# A minibinder at the surface of phosphohistidine phosphatase SixA

The starting design was a 92-residue minibinder that laid its first helix, first strand and C-terminal end against phosphohistidine phosphatase SixA from Oceanospirillales. All structures and outcomes here were computed, not measured in a laboratory.

Target sequence: MKLFVMRHGQAEAYAASDEQRVLTEEGREEVARVAQSLIGVKLDGILCSPYQRARETAAIVAGVHGGGLTPKVVDGFTPDSAPREAVGQLPEEGVWLLVSHMPLVSRLTGLLVDSHEHAGPGFNTGMITELDMDYPAAGMAWLKKTFRP

Starting binder: SKREKAFELADRIEEYLKEKGFGDRPYISISRGEDGQITFAQFGFGSKESLLKALKELYDKEKDEENKEMIKQVMDYVEKNWDEIEEDYRNS

Computed backbone of the complex, before any changes:
């Protein structure tokens, strides 16, 4: 199984609710730039949090990638989600992109690679980590590469 | 090990900052990079001055020399990177 873990692009500071904050123009541009790095990767799917900025990021990546994918919204990938529960919601096979938020993207990466949620790298907006693993569990993954806008 | 102590300390700092009112999701990322530096990526609603005062209180109470040094590294990170920390929180 291969997992690309992505933090959403730069978002507007204010909205009617946190869940409704959208990407800035710069955020949309940076997401489009880093999505170029995924062209040629055979993705089986894209997962994203229900928050608007993650959904918008996932939609941009799907469009740039050109593979005809429709991102799937999954409630378990919000900023506040427990990383151990988020691991349990990952596909067991295939090549997937997950679009989510700090702190979860860092905690999930740390848990999968080093068995500890605090061991993960910091994520700038639009940053992607590429993880290889036989199946998703604590300590089962290898950090292969990092992509930045 | 030093790494495990750093993880435990990150949990303690996050919990302490939450008690002081620095938002719901204070976060410390401990980098696996070249020098093992602590990355502190997200804060709640506070001022640089208030955050540093809270960390100083924790520093002064800490008796373990390695833990004191790690708290100092967090304080130094906040001093050096406040503009990025504040911007990152707004964009989270």
């Amino acid at each position: 199984m291969k997992l690309f873990v992505m933090r959403h692009g730069q978002a507007e500071a204010y909205a009617a609710s946190d869940e409704q904050r959208v990407l800035t123009e710069e955020g949309r541009e940076e997401v489009a730039r880093v999505a170029q790095s995924l062209i040629g990767v055979k993705l089986d799917g894209i997962l994203c949090s229900p928050y608007q900025r993650a959904r918008e990021t996932a939609a941009i990546v799907a469009g740039v990638h050109g593979g005809g994918l429709t991102p799937k919204v999954v409630d378990g990938f919000t900023p506040d989600s427990a990383p151990r529960e988020a691991v349990g919601q990952l596909p067991e096979e295939g090549v997937w992109l997950l679009v989510s938020h700090m702190p979860l993207v860092s905690r999930l990466t740390g848990l999968l690679v080093d068995s500890h949620e605090h061991a993960g790298p910091g994520f700038n907006t639009g940053m992607i980590t590429e993880l290889d693993m036989d199946y998703p569990a604590a300590g089962m993954a290898w950090l292969k590469k990092t992509f930045r806008p | 090990s030093k790494r495990e102590k750093a993880f435990e300390l990150a949990d303690r700092i996050e919990e302490y900052l939450k008690e002081k009112g620095f938002g719901d999701r204070p976060y410390i990322s401990i980098s696996r990079g070249e020098d093992g530096q602590i990355t502190f990526a997200q804060f709640g609603f506070g001022s640089k001055e208030s955050l540093l005062k809270a960390l100083k209180e924790l520093y002064d109470k800490e008796k373990d020399e390695e833990n004191k040094e790690m708290i100092k590294q967090v304080m130094d990170y906040v001093e050096k990177n406040w503009d990025e920390i504040e911007e990152d929180y707004r964009n989270s």

On the binder's first helix, Phe7, Ala10 and Asp11 gathered around target His118, which also hydrogen-bonded to the backbone of the first strand. From that strand, Tyr27 lay across the target's Met102 to Arg107 stretch, while Arg25 in the preceding loop paired with target Asp80. The binder's C-terminal end reached a basic pocket formed by target Arg7, His8, Arg21 and Arg53. Each round made substitutions in the best design so far, the template.

## The surface around target Arg107

Round 1 made Glu14Tyr/Tyr27Phe. Glu14, on the first helix, had formed a salt bridge with target Arg107; Tyr27 had rested on target Met102, Pro103, Ser106 and Arg107, hydrogen-bonding to Ser106. The variant was predicted to bind far less readily and was dropped. It had no reliable pose, so the loss could not be traced to particular contacts or to either substitution.

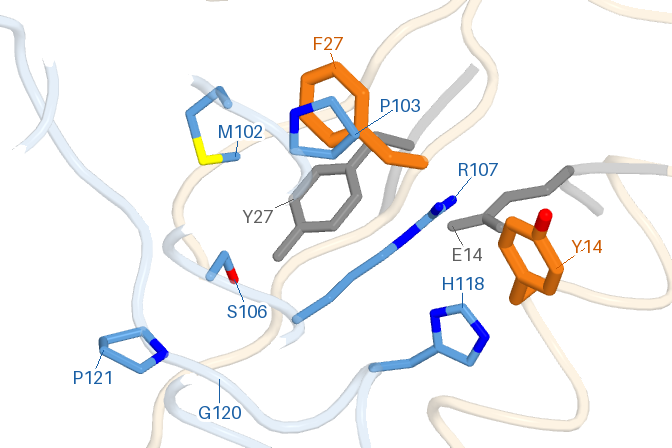
Glu14Tyr/Tyr27Phe near target Ser106, Arg107 and His118, with old side chains gray, new ones orange and target residues blue. Throughout, dashed lines are the polar contacts of just the one model drawn; the text follows the consensus of the predictions, so the two can differ.

Round 2, Glu14Gln/Arg25Met, changed the same glutamate along with the loop arginine, which had touched target Pro79 and paired with Asp80. In the model, this left the binder far worse at binding, and the template stood. Again no dependable pose emerged. Removing two charged partners at once may have been too costly, but their effects were not separated.

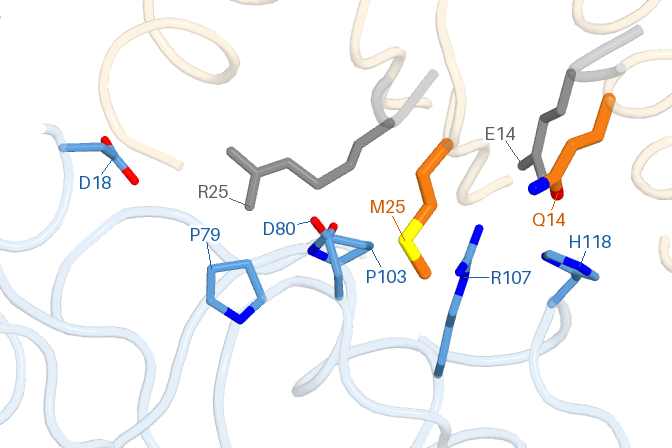
Glu14Gln/Arg25Met with target Pro79, Asp80 and Arg107.

## The C-terminal end and the first helix

Round 3 made Ser92Asp at the binder's terminal residue, whose backbone had hydrogen-bonded to target His8 and Arg53. Computed binding was tighter, and this became the template. Asp92 formed a salt bridge with target Arg7, a hydrogen bond with His8 and a backbone bond with Arg21. Binder Arg90 gave up its own bond to Arg21, while Asn91 gained a backbone pairing with target Ala11. A carboxylate probably suited a pocket so rich in arginine.

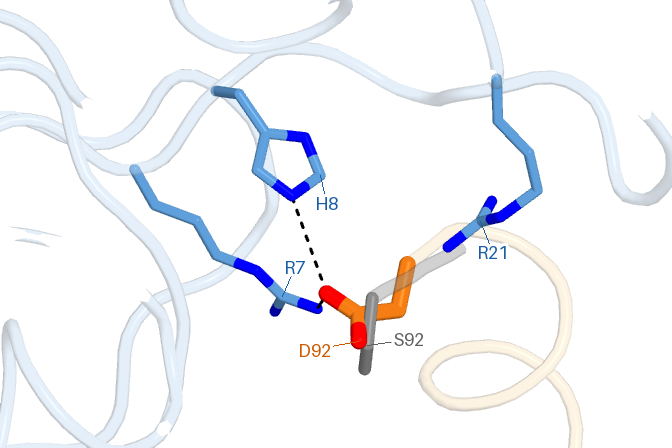
Ser92Asp among target Arg7, His8 and Arg21.

Round 4, Phe7Ser, replaced a first-helix ring that lay against target His116 and His118. The template remained the better predicted binder. Ser7 only grazed His118, and the Arg25 salt bridge to target Asp80 disappeared. New contacts from binder Arg3 to target His116 and from Ser29 to target Ser106 apparently did not make up for the missing aromatic surface.

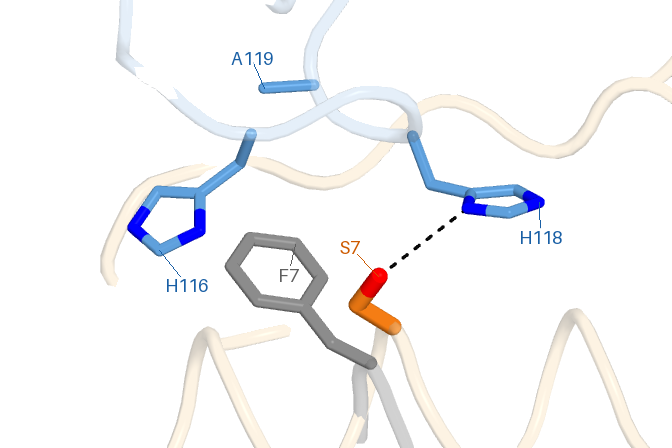
Phe7Ser beside target His116, His118 and Ala119.

## The strand edge and the basic pocket

Round 5 combined Ile30Val/Asp92Ser. Ile30, on the first strand, had paired backbone to backbone with target His118, while Asp92 had engaged target Arg7, His8 and Arg21. The modelled complex was less stable, and the pair was set aside. Val30 kept the backbone pairing. Ser92 hydrogen-bonded around the pocket but could not form a salt bridge with Arg7, and binder Arg25 lost its bridge to target Asp80. The missing charge at position 92 was a plausible cause, though not isolated here.

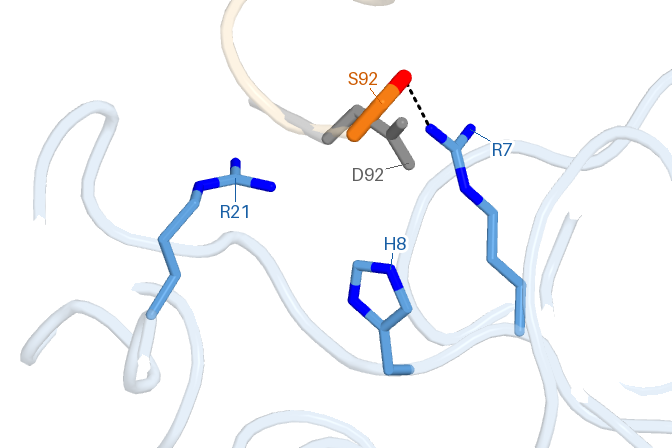
Asp92Ser with target Arg7, His8 and Arg21.

Round 6 made Asp92Gln alone, putting an amide in place of the carboxylate that paired with target Arg7. The binder was expected to bind worse, so Asp92 stayed. Gln92 bonded to target His8, Arg21 and Arg53 only through its backbone. Binder Asn91 lost its pairing with target Ala11, although Pro26 and Arg90 gained backbone bonds to target Arg107 and Arg21, respectively. Polarity alone seemed a poor replacement for negative charge.

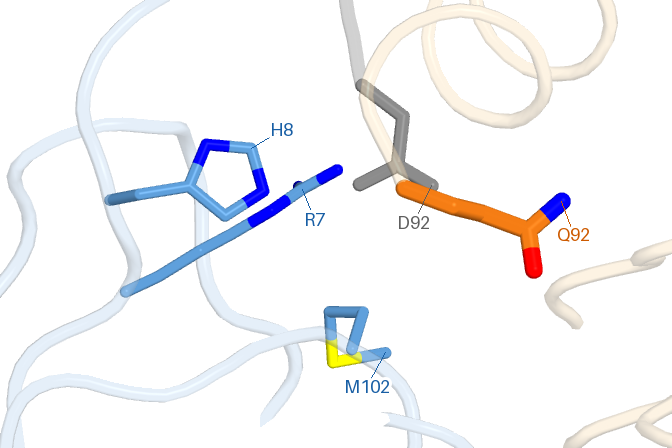
Asp92Gln near target Arg7, His8 and Met102.

## Around target His118

Round 7 made Phe7Ile/Arg25His. Phe7 had covered target His116 and His118; Arg25 had touched target Pro79 and Pro103 and paired with Asp80, close to the like charge of Arg53. The variant was predicted to bind far less readily and was discarded. Ile7 contacted target His116 and Ala119, His25 found no lasting partner, and binder Ala10 came off His118. Binder Glu14 now touched His118, and Gln42 reached target Gly122 and Phe123. Disturbing both the helix and loop contacts probably outweighed these additions.

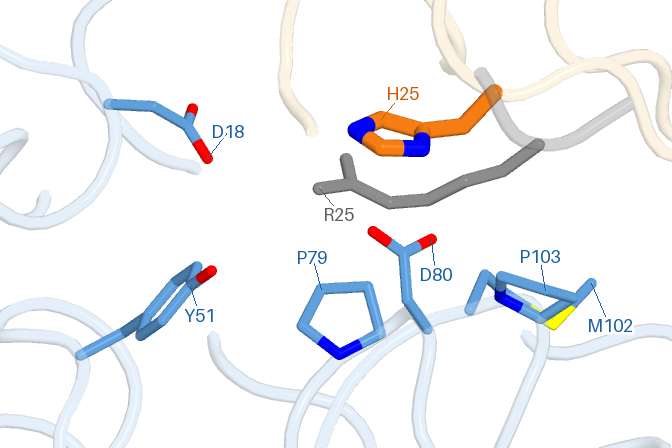
Arg25His near target Asp18, Pro79, Asp80 and Pro103.

Round 8 tried Ile30Val by itself, at the strand residue whose backbone paired with target His118. In the model, the binder appeared better at binding, and Val30 joined Asp92 in the template. The backbone bond was unchanged, so the contacts did not explain the gain. The result did point to Asp92Ser as the liability in round 5.

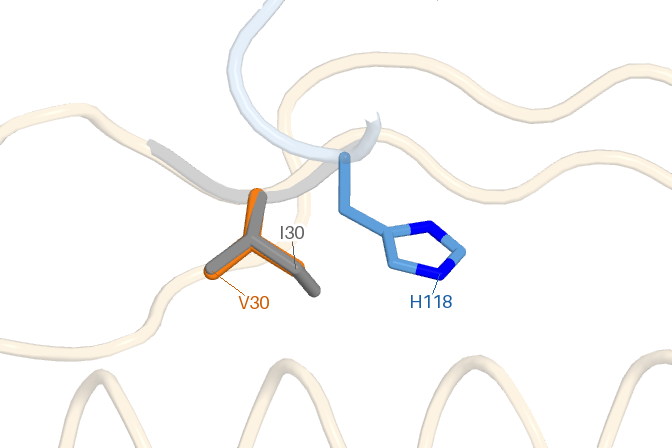
Ile30Val beside target His118.

## The first strand and its preceding loop

Round 9 made Tyr27Gly/Ser29Pro. Tyr27 had spanned target Met102, Pro103, Ser106, Arg107 and His118, hydrogen-bonding to Ser106 and the Glu117 backbone; Ser29 had bonded to the backbones of target His118 and Gly120. Computed binding was far weaker, and the template was retained. No trustworthy pose was found. Glycine removes the ring and proline removes a hydroxyl and a backbone NH; both are also poor strand formers, so either could have disrupted this edge.

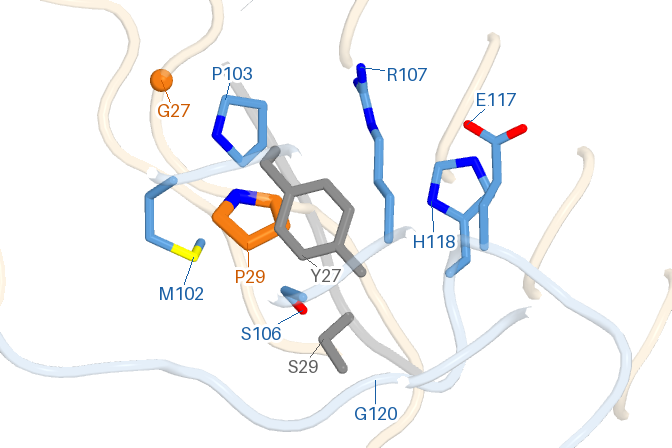
Tyr27Gly/Ser29Pro laid onto the earlier design's pose, with target Pro103, Ser106, His118 and Gly120.

Round 10, Arg32Glu, reversed the charge of a strand residue that had leaned on target Asp114 in a salt bridge. The template was predicted to remain the better binder. Glu32 made no persistent contact, binder Arg25 let go of target Asp80, and Tyr27 left target His118. An acid was presumably a poor neighbor for Asp114, and the effect seemed to spread along the strand.

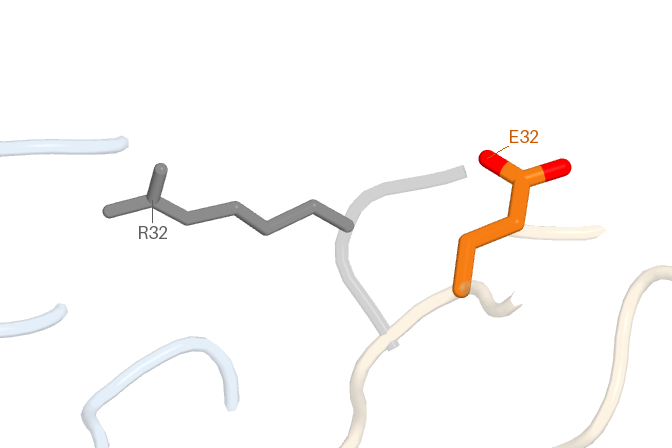
Arg32Glu with the old binder laid onto the new pose and no target residue near enough to draw.

Round 11 made Arg25Gln. In this template, the loop arginine bridged target Asp18 and Asp80 and touched Pro79 and Pro103, with target Arg53 nearby. The modelled complex was about equally stable, and Arg25 was kept. Gln25 lay against target Asp80 and Pro103 and hydrogen-bonded to Arg107. That bond, with relief from repulsion by Arg53, may have offset the lost salt bridges.

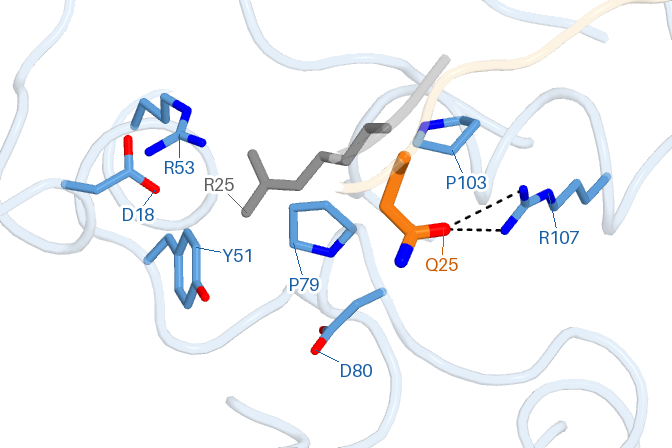
Arg25Gln among target Asp18, Arg53, Asp80, Pro103 and Arg107.

## The second strand and the helices

Round 12 made Ala10Met/Phe40Tyr. Ala10 had touched target His118, and Phe40, on the second strand, had rested on target Met102 and Gly122. The variant was expected to bind worse and was not kept. Met10 still met His118, but binder Glu14 lost a hydrogen bond to it, and Tyr40 retained only Gly122. Crowding at the histidine or a hydroxyl beside a nonpolar patch could each have contributed.

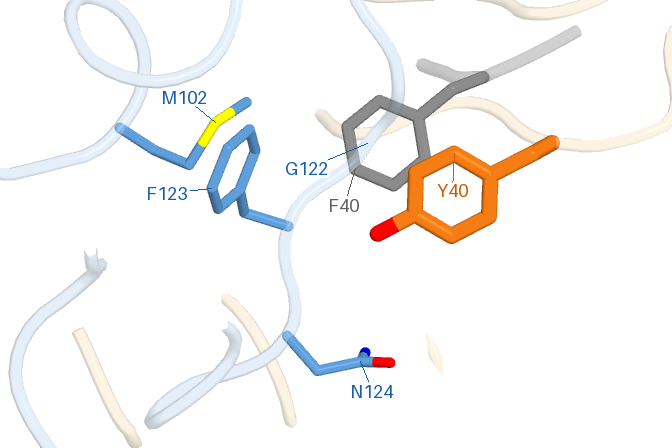
Phe40Tyr near target Met102, Gly122 and Phe123.

Round 13, Asn91Gln, lengthened a third-helix residue that touched target Gln10 and paired with the Ala11 backbone. The binder was predicted to bind far less readily, so Asn91 stayed. Gln91 still touched Gln10, reached target Thr125 and bonded to Ala11 through its side chain, while its backbone turned to target His8 and Arg21. Binder Asp92 lost its bond to Arg21, Tyr27 left target His118, and Glu14 approached the like charge of target Glu117. Despite new backbone bonds elsewhere, the extra methylene apparently shifted how the binder sat.

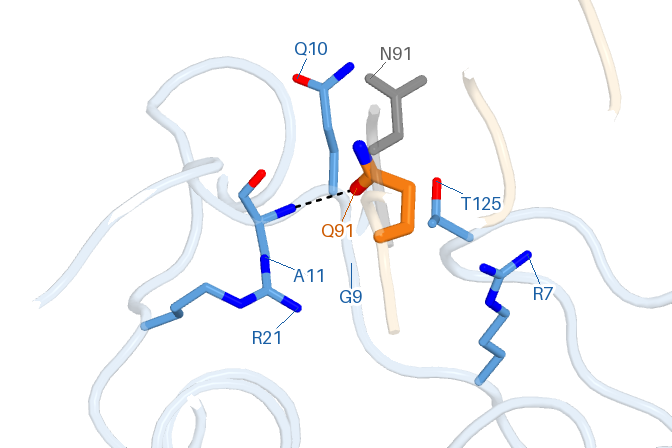
Asn91Gln with target Gln10, Ala11, Arg21 and Thr125.

## The aromatic patch, loop and terminus

Round 14 made Tyr27Phe/Gln42Met. Tyr27 had covered the target from Met102 across to His118, hydrogen-bonding to Ser106 and the Glu117 backbone; Gln42, on the second strand, had touched target Met102. In the model, binding improved, and both substitutions entered the template. Phe27 lay on target Pro103, Ser106, Arg107, Glu117 and His118 without hydrogen bonds, while Met42 had no consistent contact. Binder Arg3, Glu14 and Pro26 gained contacts with target Asp114, His118 and Arg107, respectively, as binder Asp11 and Arg25 lost some packing. The ring may have settled better without its hydroxyl, but neither substitution could be credited alone. Phe27 was at least tolerated here, which cast suspicion on Glu14Tyr in round 1.

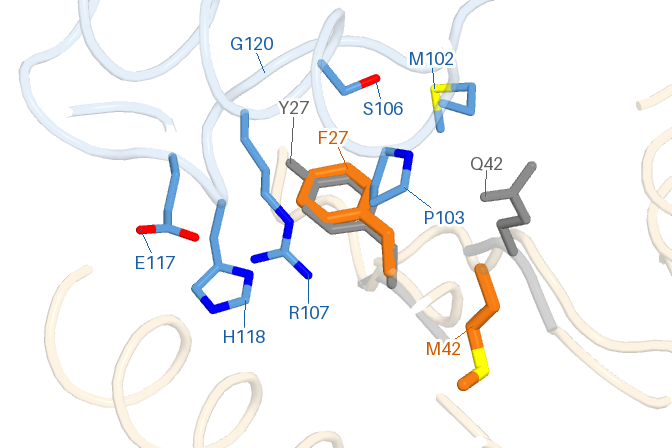
Tyr27Phe/Gln42Met with target Met102, Pro103, Ser106, Arg107 and His118.

Round 15, Arg25Ser, shortened the loop residue that bridged target Asp18 and Asp80 and touched Pro79. Computed binding was weaker, and the template stood. Ser25 touched only target Pro103; binder Pro26 and Asp92 lost backbone bonds to target Arg107 and Arg53, respectively, although binder Asp11 and Phe27 gained some packing. Unlike glutamine, serine was perhaps too short to replace the salt bridges with another polar contact.

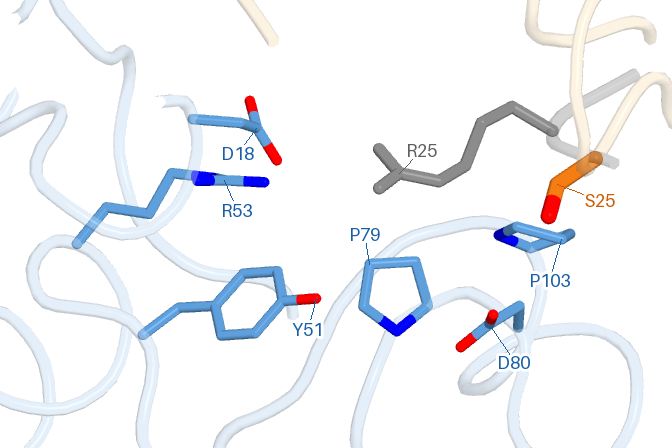
Arg25Ser near target Asp18, Asp80 and Pro103.

Round 16 made Phe27Tyr/Asp92Ser, altering the ring that stretched from target Pro103 to His118 and the acid that engaged target Arg7 and His8. The template remained the better predicted binder. Tyr27 kept the ring's contacts and added hydrogen bonds to the backbones of target Glu117 and Gly120, whereas Ser92 held only backbone bonds to target Arg21 and Arg53. Loss of the acidic side chain fitted the earlier rounds, though the hydroxyl might also have mattered.

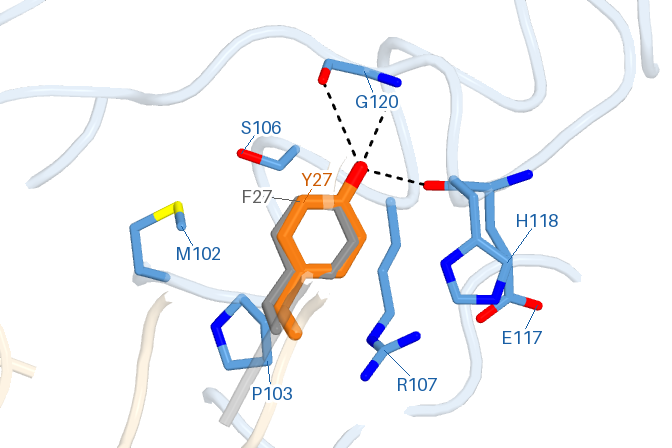
Phe27Tyr beside target Ser106, Glu117, His118 and Gly120.

## The whole interface

The best design came from round 14 and carried Tyr27Phe/Ile30Val/Gln42Met/Ser92Asp. It was predicted to bind far better than the start, with a confidently modelled interface.

Final binder: SKREKAFELADRIEEYLKEKGFGDRPFISVSRGEDGQITFAMFGFGSKESLLKALKELYDKEKDEENKEMIKQVMDYVEKNWDEIEEDYRND

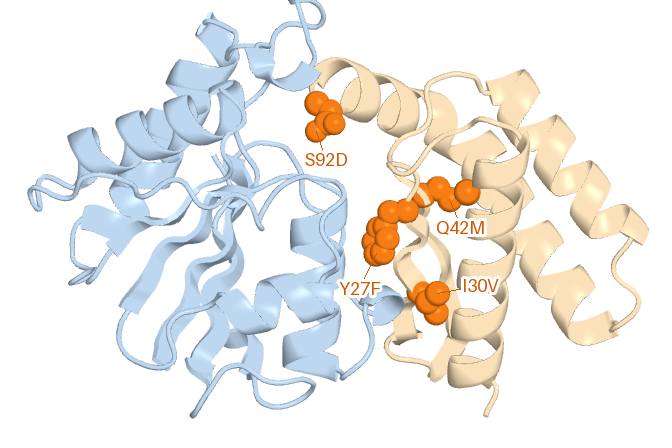
The whole final complex, with the target pale blue, the binder pale orange and side chains that differ from the start as orange spheres.

The predictions favored an acid at binder position 92, facing target Arg7 and His8, with asparagine at 91 pairing with the target's Ala11 backbone. Around target His118, they favored an aromatic ring at binder position 7 and an intact first strand, with valine at 30 and a ring at 27, best as phenylalanine alongside Met42. The favored design also kept a small Ala10, Glu14 opposite target Arg107, and a long polar side chain at 25, where glutamine did about as well as arginine.

The predictions argued against neutralizing position 92, lengthening 91, placing serine at 7 or 25, or putting an acid at 32 near target Asp114. Replacing Glu14, introducing glycine and proline into the strand, and enlarging positions 10 and 40 also fared poorly, as did Phe7Ile/Arg25His, although that evidence came only from paired substitutions.